# Mutating a nanobody against Paenibacillus acylphosphatase

The target is acylphosphatase from Paenibacillus.

Target sequence: MVRKQIVFSGRVQNVGFRLEIYTIAERMKLTGRVQNLNDGSVEVEVQGEEQRISFLVHCMKSLKRASVKKVTMSDLPLNESEKDFTIVK

Starting nanobody, numbered sequentially rather than by an antibody scheme: QVQLVESGGGLVQAGGSLRLSCAASGRTSSIYTTGWFRQAPGKEREIVGAINFRENIEYYADSVRGRVTISRDYAQNTVYLQMNSLKPEDTAVYYCAAGVRPPYYVTITASQYDYWGQGTQVTVSS

Predicted starting complex, target first:
């Protein structure tokens, strides 16, 4: 069980990117949140099993309708009360 | 076989900046991941940050997040660690390491790195 901050940079806004992240996170039983940032990137805080988080990143890098140029990751403290995954507007 | 040489260490006052270099030679085309580690006296070696060149994925430890950046110069086979807003607790020997296995992601585990430099001392005075 780990929690990570992940920032996806590139052409990643307005291409269904956050919805795809949400869909994969729900399928993989990951909790957290995703939002667009003002600089055009997408930020994810995601919690769960590390291999599943790695799979999510792989899927998003492969998404044909987007162009991920860079991924930046950092560890976060666990949020033991977190039960779902949400899209933040 | 890969050889790594760190440079750029030294004495700096708190709040200052340093740029460390990791020059690679030998079979450098086999390198997938470069990691920066540090070890302070009496402490275990810890990850500072890492970069996977092929996937363009970066990792930074929480203790340095926002204060360090990893970059590279392809032409010179050199990876840099830019450190800003240095604190006395950043005092350590800094090591660069190279992984030649093709991971999906960066690795933060020291035992996953195949080659290591000899280290460069960074000392941050108050």
């Amino acid at each position: 069980m780990v929690r990570k901050q992940i920032v996806f940079s590139g052409r990643v806004q307005n291409v269904g990117f956050r919805l795809e992240i949400y869909t994969i996170a729900e399928r993989m039983k990951l909790t957290g949140r995703v939002q667009n940032l003002n600089d055009g990137s997408v930020e994810v805080e995601v919690q769960g099993e590390e291999q599943r988080i790695s799979f999510l990143v792989h899927c998003m890098k492969s998404l044909k309708r987007a162009s991920v140029k860079k991924v930046t990751m950092s560890d976060l403290p666990l949020n033991e009360s977190e039960k779902d995954f949400t899209i933040v507007k | 076989q890969v050889q790594l040489v760190e440079s750029g260490g030294g004495l700096v006052q708190a709040g200052g900046s340093l740029r460390l270099s990791c020059a690679a030679s030998g079979r450098t085309s086999s390198i997938y991941t470069t990691g920066w580690f540090r070890q302070a006296p009496g402490k275990e070696r810890e990850i500072v940050g890492a970069i996977n060149f092929r996937e363009n994925i970066e990792y930074y430890a929480d203790s340095v997040r926002g204060r360090v950046t990893i970059s590279r110069d392809y032409a010179q086979n050199t990876v840099y660690l830019q450190m800003n807003s240095l604190k006395p607790e950043d005092t350590a020997v800094y090591y660069c390491a190279a992984g030649v296995r093709p991971p999906y992601y960066v690795t933060i585990t020291a035992s996953q790195y195949d080659y290591w430099g000899q280290g460069t001392q960074v000392t941050v005075s108050s």

Every structure and every change in binding here comes from computation, not measurement.

## 1. Y59P

Q: How would you characterise the predicted binding outcome of Y59P, in the binder's CDR2?

A: Impaired binding. Neither this design nor its parent, the starting nanobody, can be placed reliably on the target, so contacts cannot explain the drop.

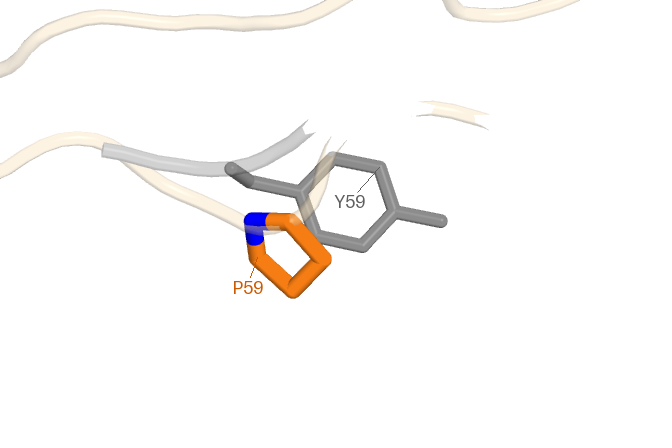
Y59P, with the old binder laid onto the new pose, the old side chain gray and the new orange; target residues, blue in these close-ups, are too distant to appear. Here and below, any dashes link polar atoms that lie close in one sampled model; the text goes by what most predictions agree on, which may be fewer bonds.

## 2. E58L

Q: Would the E58L variant be expected to bind more weakly than the parent, or more strongly?

A: More weakly, most likely. Leucine removes a negative charge from CDR2, but without a dependable model of either complex we cannot say why that matters. Glu58 stays.

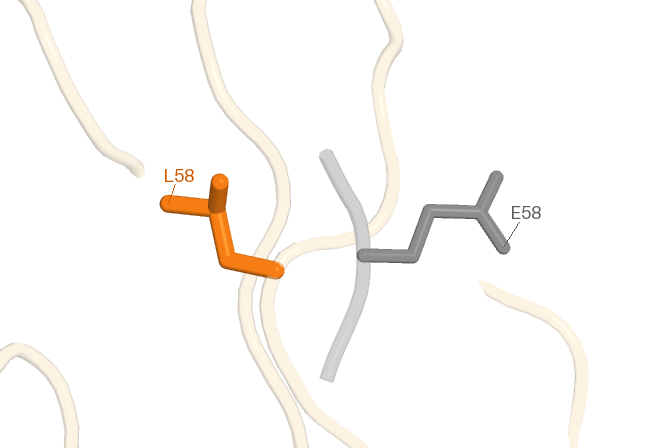
E58L, with the old binder laid onto the new pose and no target residue near enough to draw.

## 3. Y59V

Q: Does Y59V reduce the binder's predicted affinity for the target?

A: Yes, it reduces it. A small branched side chain replaces the CDR2 aromatic ring, and the binder's placement remains too uncertain to interpret. The starting sequence is still the parent.

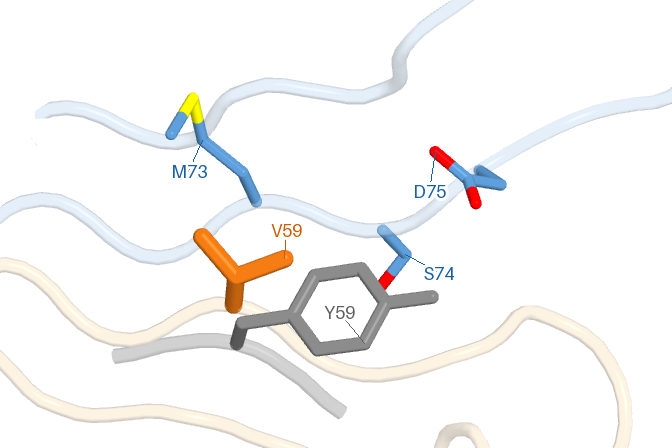
Y59V beside target Met73, Ser74 and Asp75.

## 4. Y105M

Q: In which direction does Y105M, in CDR3, push predicted binding?

A: Sharply upward. With tyrosine here, the binder has no well-defined position on the target. Now it does, and Met105 rests against target Ser54, Val57 and Met73, where a helix meets a strand. A flexible, nonpolar side chain plausibly fits this largely hydrophobic patch better than a broad, rigid ring. This design becomes the parent.

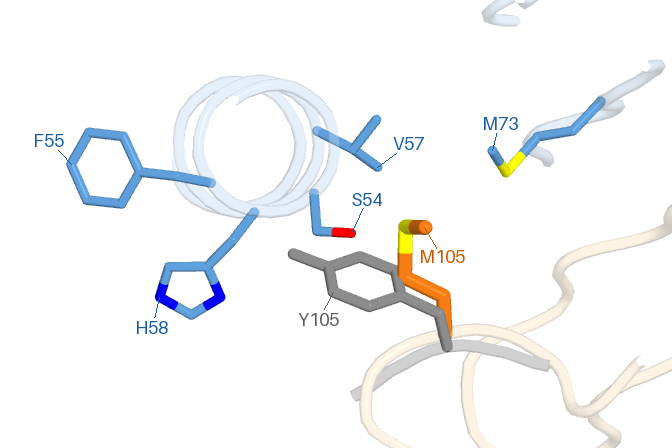
Y105M among target Ser54, Phe55, Val57, His58 and Met73.

## 5. N56D + P102K + M105S

Q: What binding outcome would you predict for N56D + P102K + M105S?

A: Severely impaired binding, and the complex becomes uncertain. In the parent, CDR2's Asn56 hydrogen-bonds to the backbone of target Lys69 and Val71 and lies against Lys70. In CDR3, Pro102 makes no lasting contact, while Met105 covers the hydrophobic patch. Shortening that methionine is a reasonable suspect, but this design cannot separate the three mutations. None is kept.

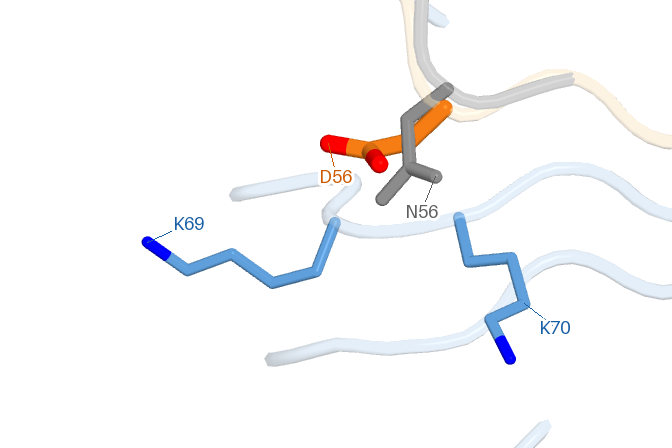
N56D beside target Lys69 and Lys70.

## 6. Y59D

Q: Should we expect the Y59D variant to bind more weakly than the parent, or more strongly?

A: Far more weakly. The parent's Tyr59 lies along target Met73, Ser74 and Asp75 and hydrogen-bonds to Asp75. Aspartate gives up the ring and would bring a negative charge near that acidic residue. Either change could explain why the model no longer settles on a placement.

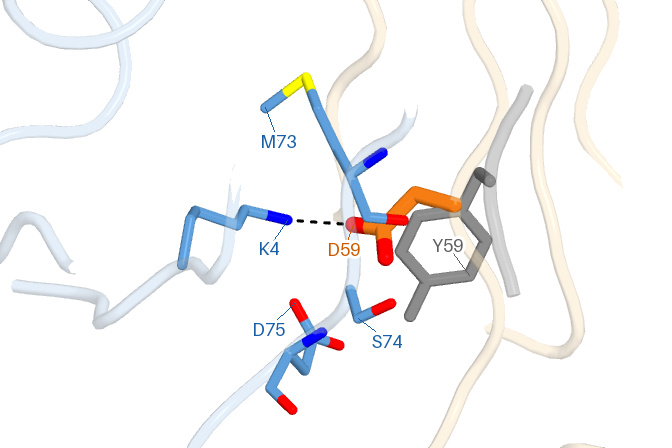
Y59D with target Lys4, Met73, Ser74 and Asp75.

## 7. Y59N

Q: Does Y59N lower the computed affinity?

A: Yes, greatly. Asparagine still touches target Met73 but loses tyrosine's contacts with Ser74 and Asp75, including the hydrogen bond. Binder Ile57 also loses its contact with Met73. Since asparagine is neutral, charge repulsion cannot be the whole story at this position; the ring's reach and surface probably matter.

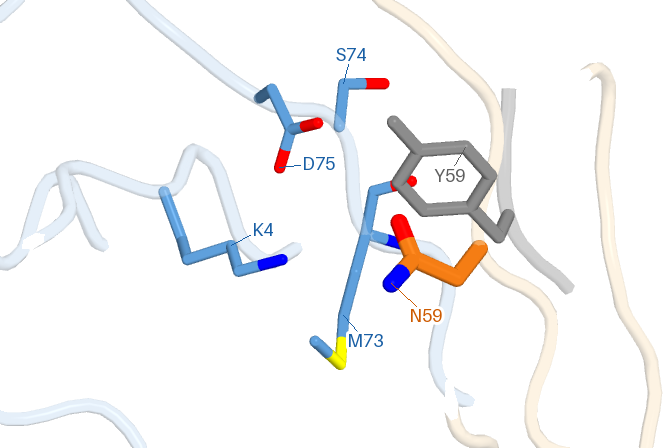
Y59N with target Lys4, Met73, Ser74 and Asp75.

## 8. E55Y

Q: Which way does E55Y, in CDR2, move modelled binding?

A: Steeply downward. The parent's Glu55 forms a salt bridge and a backbone hydrogen bond with Lys61 on the target helix. Tyrosine is bulkier and cannot supply the negative charge, which may be why the variant has no reliable bound arrangement. Glu55 stays.

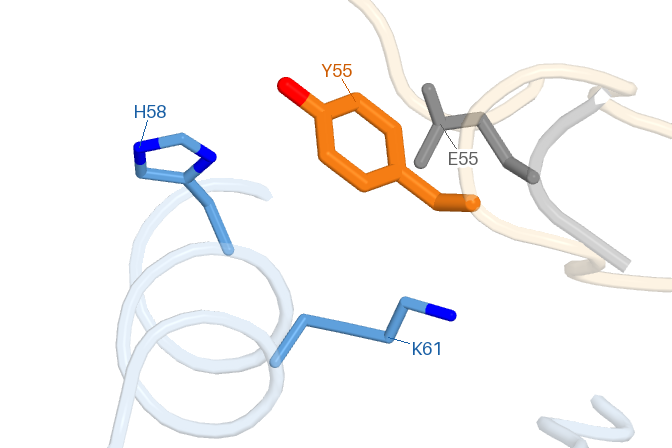
E55Y near target His58 and Lys61.

## 9. I57F

Q: How would you describe the predicted effect of I57F, in CDR2?

A: Impaired binding. Ile57 sits against Val71 and Met73 on the target strand. Phenylalanine keeps Val71, loses Met73 and reaches Val57 and Lys61 on the target helix. Both side chains are hydrophobic, so shape seems to decide: reaching new neighbours need not make up for leaving the original fit.

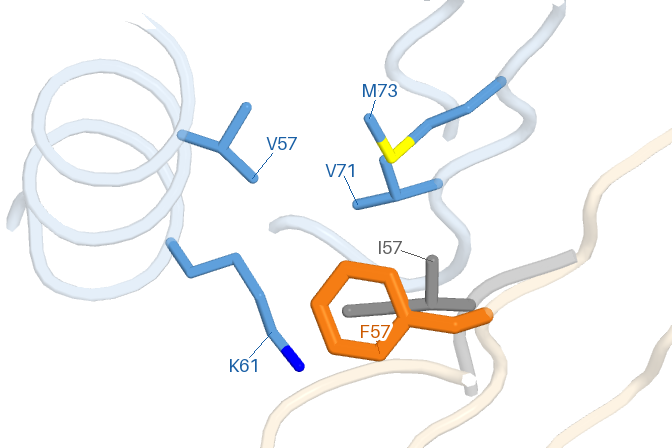
I57F among target Val57, Lys61, Val71 and Met73.

## 10. T33Y + E58L + Y104T

Q: Would T33Y + E58L + Y104T make predicted binding weaker than the parent's, or stronger?

A: Much weaker, with no trustworthy placement. Thr33, in CDR1, has no steady partner in the parent. Glu58 forms a salt bridge with target Lys70, touches Thr72 and pairs its backbone with Val71 and Met73. Tyr104, in CDR3, leans on target Ser54 and His58 and hydrogen-bonds to the histidine. Leucine cannot keep the salt bridge and threonine lacks the ring's reach, but the blame cannot be assigned to one mutation.

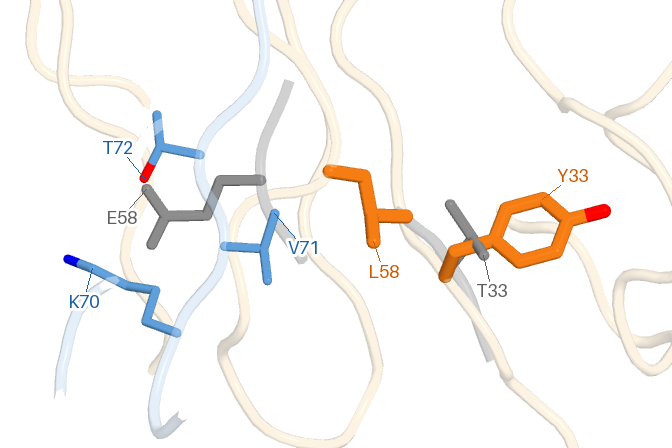
E58L and T33Y, with the variant laid onto the earlier design's pose, and target Lys70, Val71 and Thr72.

## 11. I57A + Y59I + Y104V

Q: Does I57A + Y59I + Y104V reduce the expected affinity?

A: Yes, severely, and the binder's position becomes uncertain. All three side chains shrink. In the parent, Ile57 and Tyr59 cover the target strand around Met73, while Tyr104 meets the helix at Ser54 and His58. Lost packing is a plausible cause, though each mutation's share is unknown.

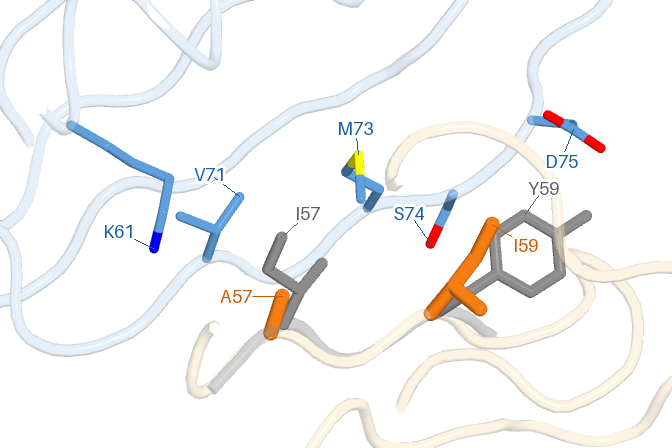
Y59I and I57A with target Lys61, Val71, Met73, Ser74 and Asp75.

## 12. Y59R

Q: In which direction does Y59R push computed binding?

A: Far downward. Arginine keeps tyrosine's contact with target Met73 and forms salt bridges with Glu50 and Asp75. Binder Glu58, Tyr60 and Arg65 also gain contacts, with target Thr72, Asp75 and Leu76 respectively.

However, the new positive charge sits close to target Lys4, and the ring's packing on Ser74 and Asp75 is gone. Binder Ile57 leaves Met73, and Tyr60 loses its backbone hydrogen bond to Ser74. Repulsion and poorer packing apparently outweigh the gains, so Tyr59 stays.

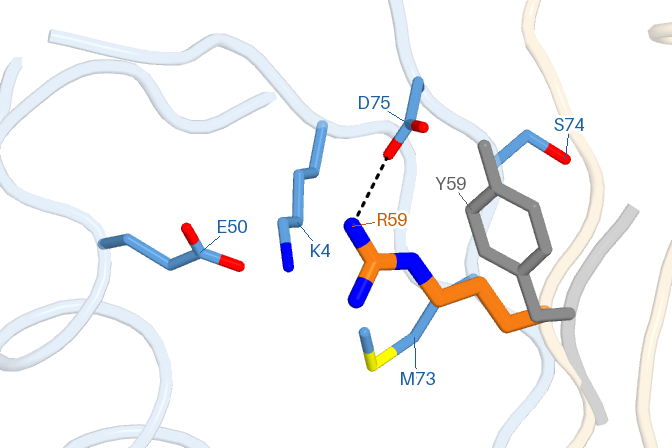
Y59R among target Lys4, Glu50, Met73, Ser74 and Asp75.

## 13. N56L + E58W + M105I

Q: How would you characterise predicted binding after N56L + E58W + M105I?

A: Greatly impaired, and no clear complex emerges. Asn56 and Glu58, polar residues running along the target strand near Lys70, become hydrophobic, removing the possibility of Glu58's salt bridge. Isoleucine keeps position 105 nonpolar but is shorter and branched, and may fit less well against target Val57 and Met73. Any of these could contribute. The parent still carries only Y105M.

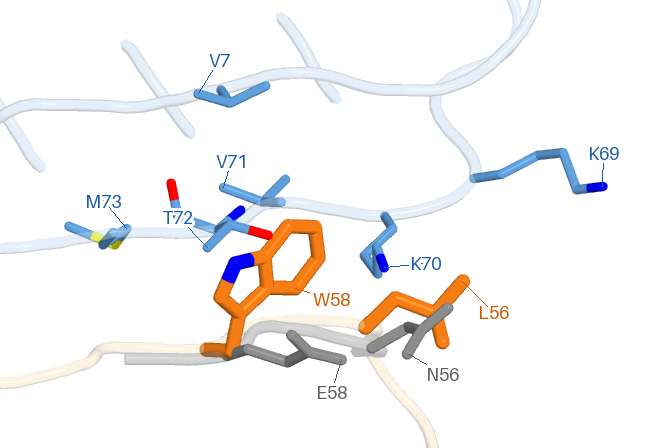
E58W and N56L, with the variant laid onto the earlier design's pose, beside target Val7 and Lys69 through Met73.

## 14. Y104I

Q: Would the Y104I variant be expected to bind more weakly than the parent, or more strongly?

A: More strongly, most likely. Tyr104 presses on target Ser54 and His58 and hydrogen-bonds to His58, whereas isoleucine only grazes them. These contacts do not explain the gain, but they suggest that the ring and its hydrogen bond are dispensable. Y104I joins Y105M in the parent.

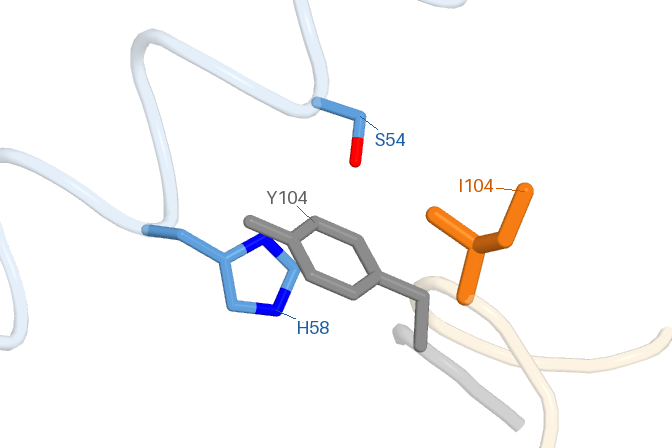
Y104I beside target Ser54 and His58.

## 15. R54K

Q: Does R54K, in the binder's CDR2, reduce predicted affinity?

A: No, it leaves it about as it is. Neither arginine nor lysine engages the target consistently, and the positive charge is preserved, which fits the neutral result. The parent is unchanged.

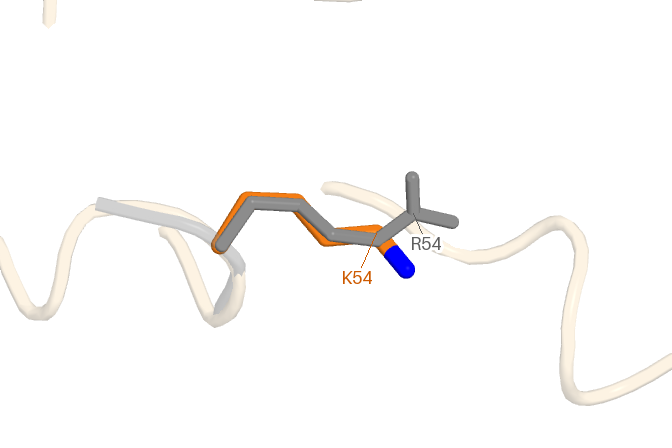
R54K, with no target residue close enough to draw.

## 16. N56S + E58S + Y59W

Q: Which way does N56S + E58S + Y59W push predicted binding?

A: Sharply downward, leaving the placement unresolved. In the parent, Asn56 and Glu58 make backbone hydrogen bonds to the target strand and both touch Lys70, while Tyr59 bonds to Asp75. Serines could in principle keep the backbone bonds but offer less packing surface, and tryptophan is larger than tyrosine and lacks its hydroxyl. These effects cannot be separated, and none of the mutations is kept.

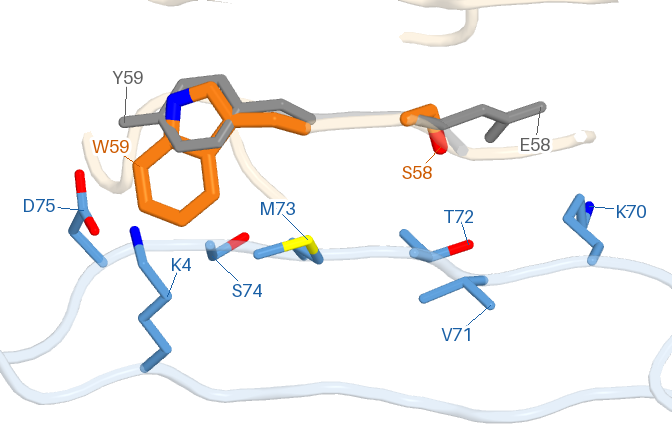
Y59W and E58S, with the variant laid onto the earlier design's pose, beside target Lys4 and Lys70 through Asp75.

## 17. F53L + R54K + P102K

Q: What is the predicted binding outcome of F53L + R54K + P102K?

A: Improved binding. Binder positions 53 and 54 in CDR2 and 102 in CDR3 make no persistent target contact before or after, so contacts offer no explanation. R54K alone changes little, which points toward the other mutations or the combination, perhaps acting through loop shape. All three enter the parent.

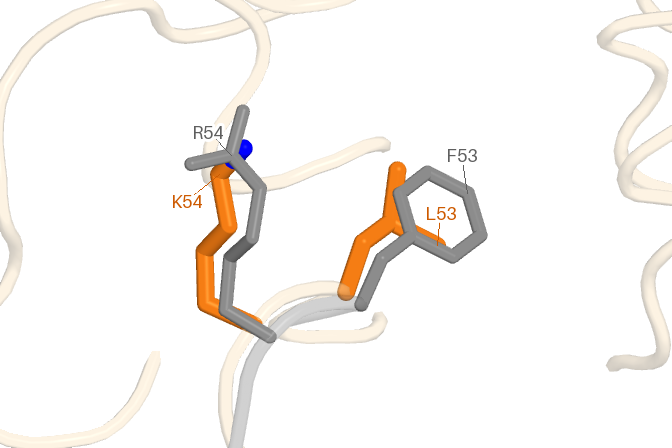
F53L and R54K, with no target residue near enough to appear.

## 18. M105S

Q: Would M105S make modelled binding weaker than the parent's, or stronger?

A: Far weaker. In this parent, Met105 nestles among target Lys4, Ser54, Val57 and Met73. Serine merely brushes Ser54 and Met73, and binder Tyr60 loses its backbone hydrogen bond to target Ser74. A short polar side chain apparently cannot fill the patch. Met105 stays.

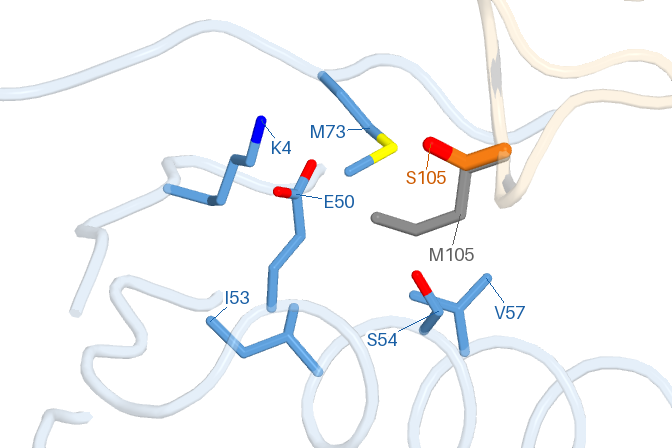
M105S among target Lys4, Glu50, Ile53, Ser54, Val57 and Met73.

## What this target wants from a binder

The best is design 17, which carries F53L + R54K + P102K + Y104I + Y105M and is predicted to bind far better than the starting nanobody.

Final sequence: QVQLVESGGGLVQAGGSLRLSCAASGRTSSIYTTGWFRQAPGKEREIVGAINLKENIEYYADSVRGRVTISRDYAQNTVYLQMNSLKPEDTAVYYCAAGVRKPIMVTITASQYDYWGQGTQVTVSS

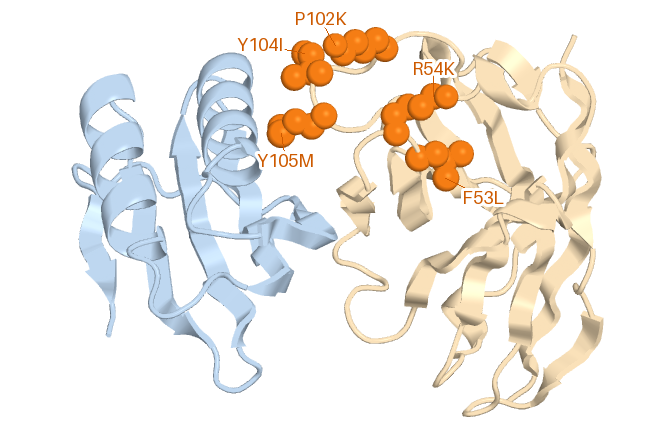
The final complex, with the target pale blue, the binder pale orange and side chains that differ from the start as orange spheres.

The predictions favor a long, flexible, nonpolar side chain at binder position 105, against target Val57 and Met73. Methionine far outperforms both tyrosine and serine. Next door, they prefer isoleucine to tyrosine at 104, where it touches target Glu50 in the final model.

They also favor backbone pairing with the target strand: binder Asn56, Glu58 and framework Tyr60 hydrogen-bond along Val71 and Met73. The side chains around this pairing matter too, with branched, hydrophobic isoleucine preferred at 57, acidic glutamate at 55 beside target Lys61, and tyrosine at 59 to cover Met73 and Ser74 while bonding to Asp75.

The predictions argue against replacing Tyr59, even to gain salt bridges, against aromatic rings at 55, 57 or 105, and against changing several contact residues at once, which fares badly in every such design here. Positions without steady contacts, such as 53, 54 and 102, appear to leave more room for change.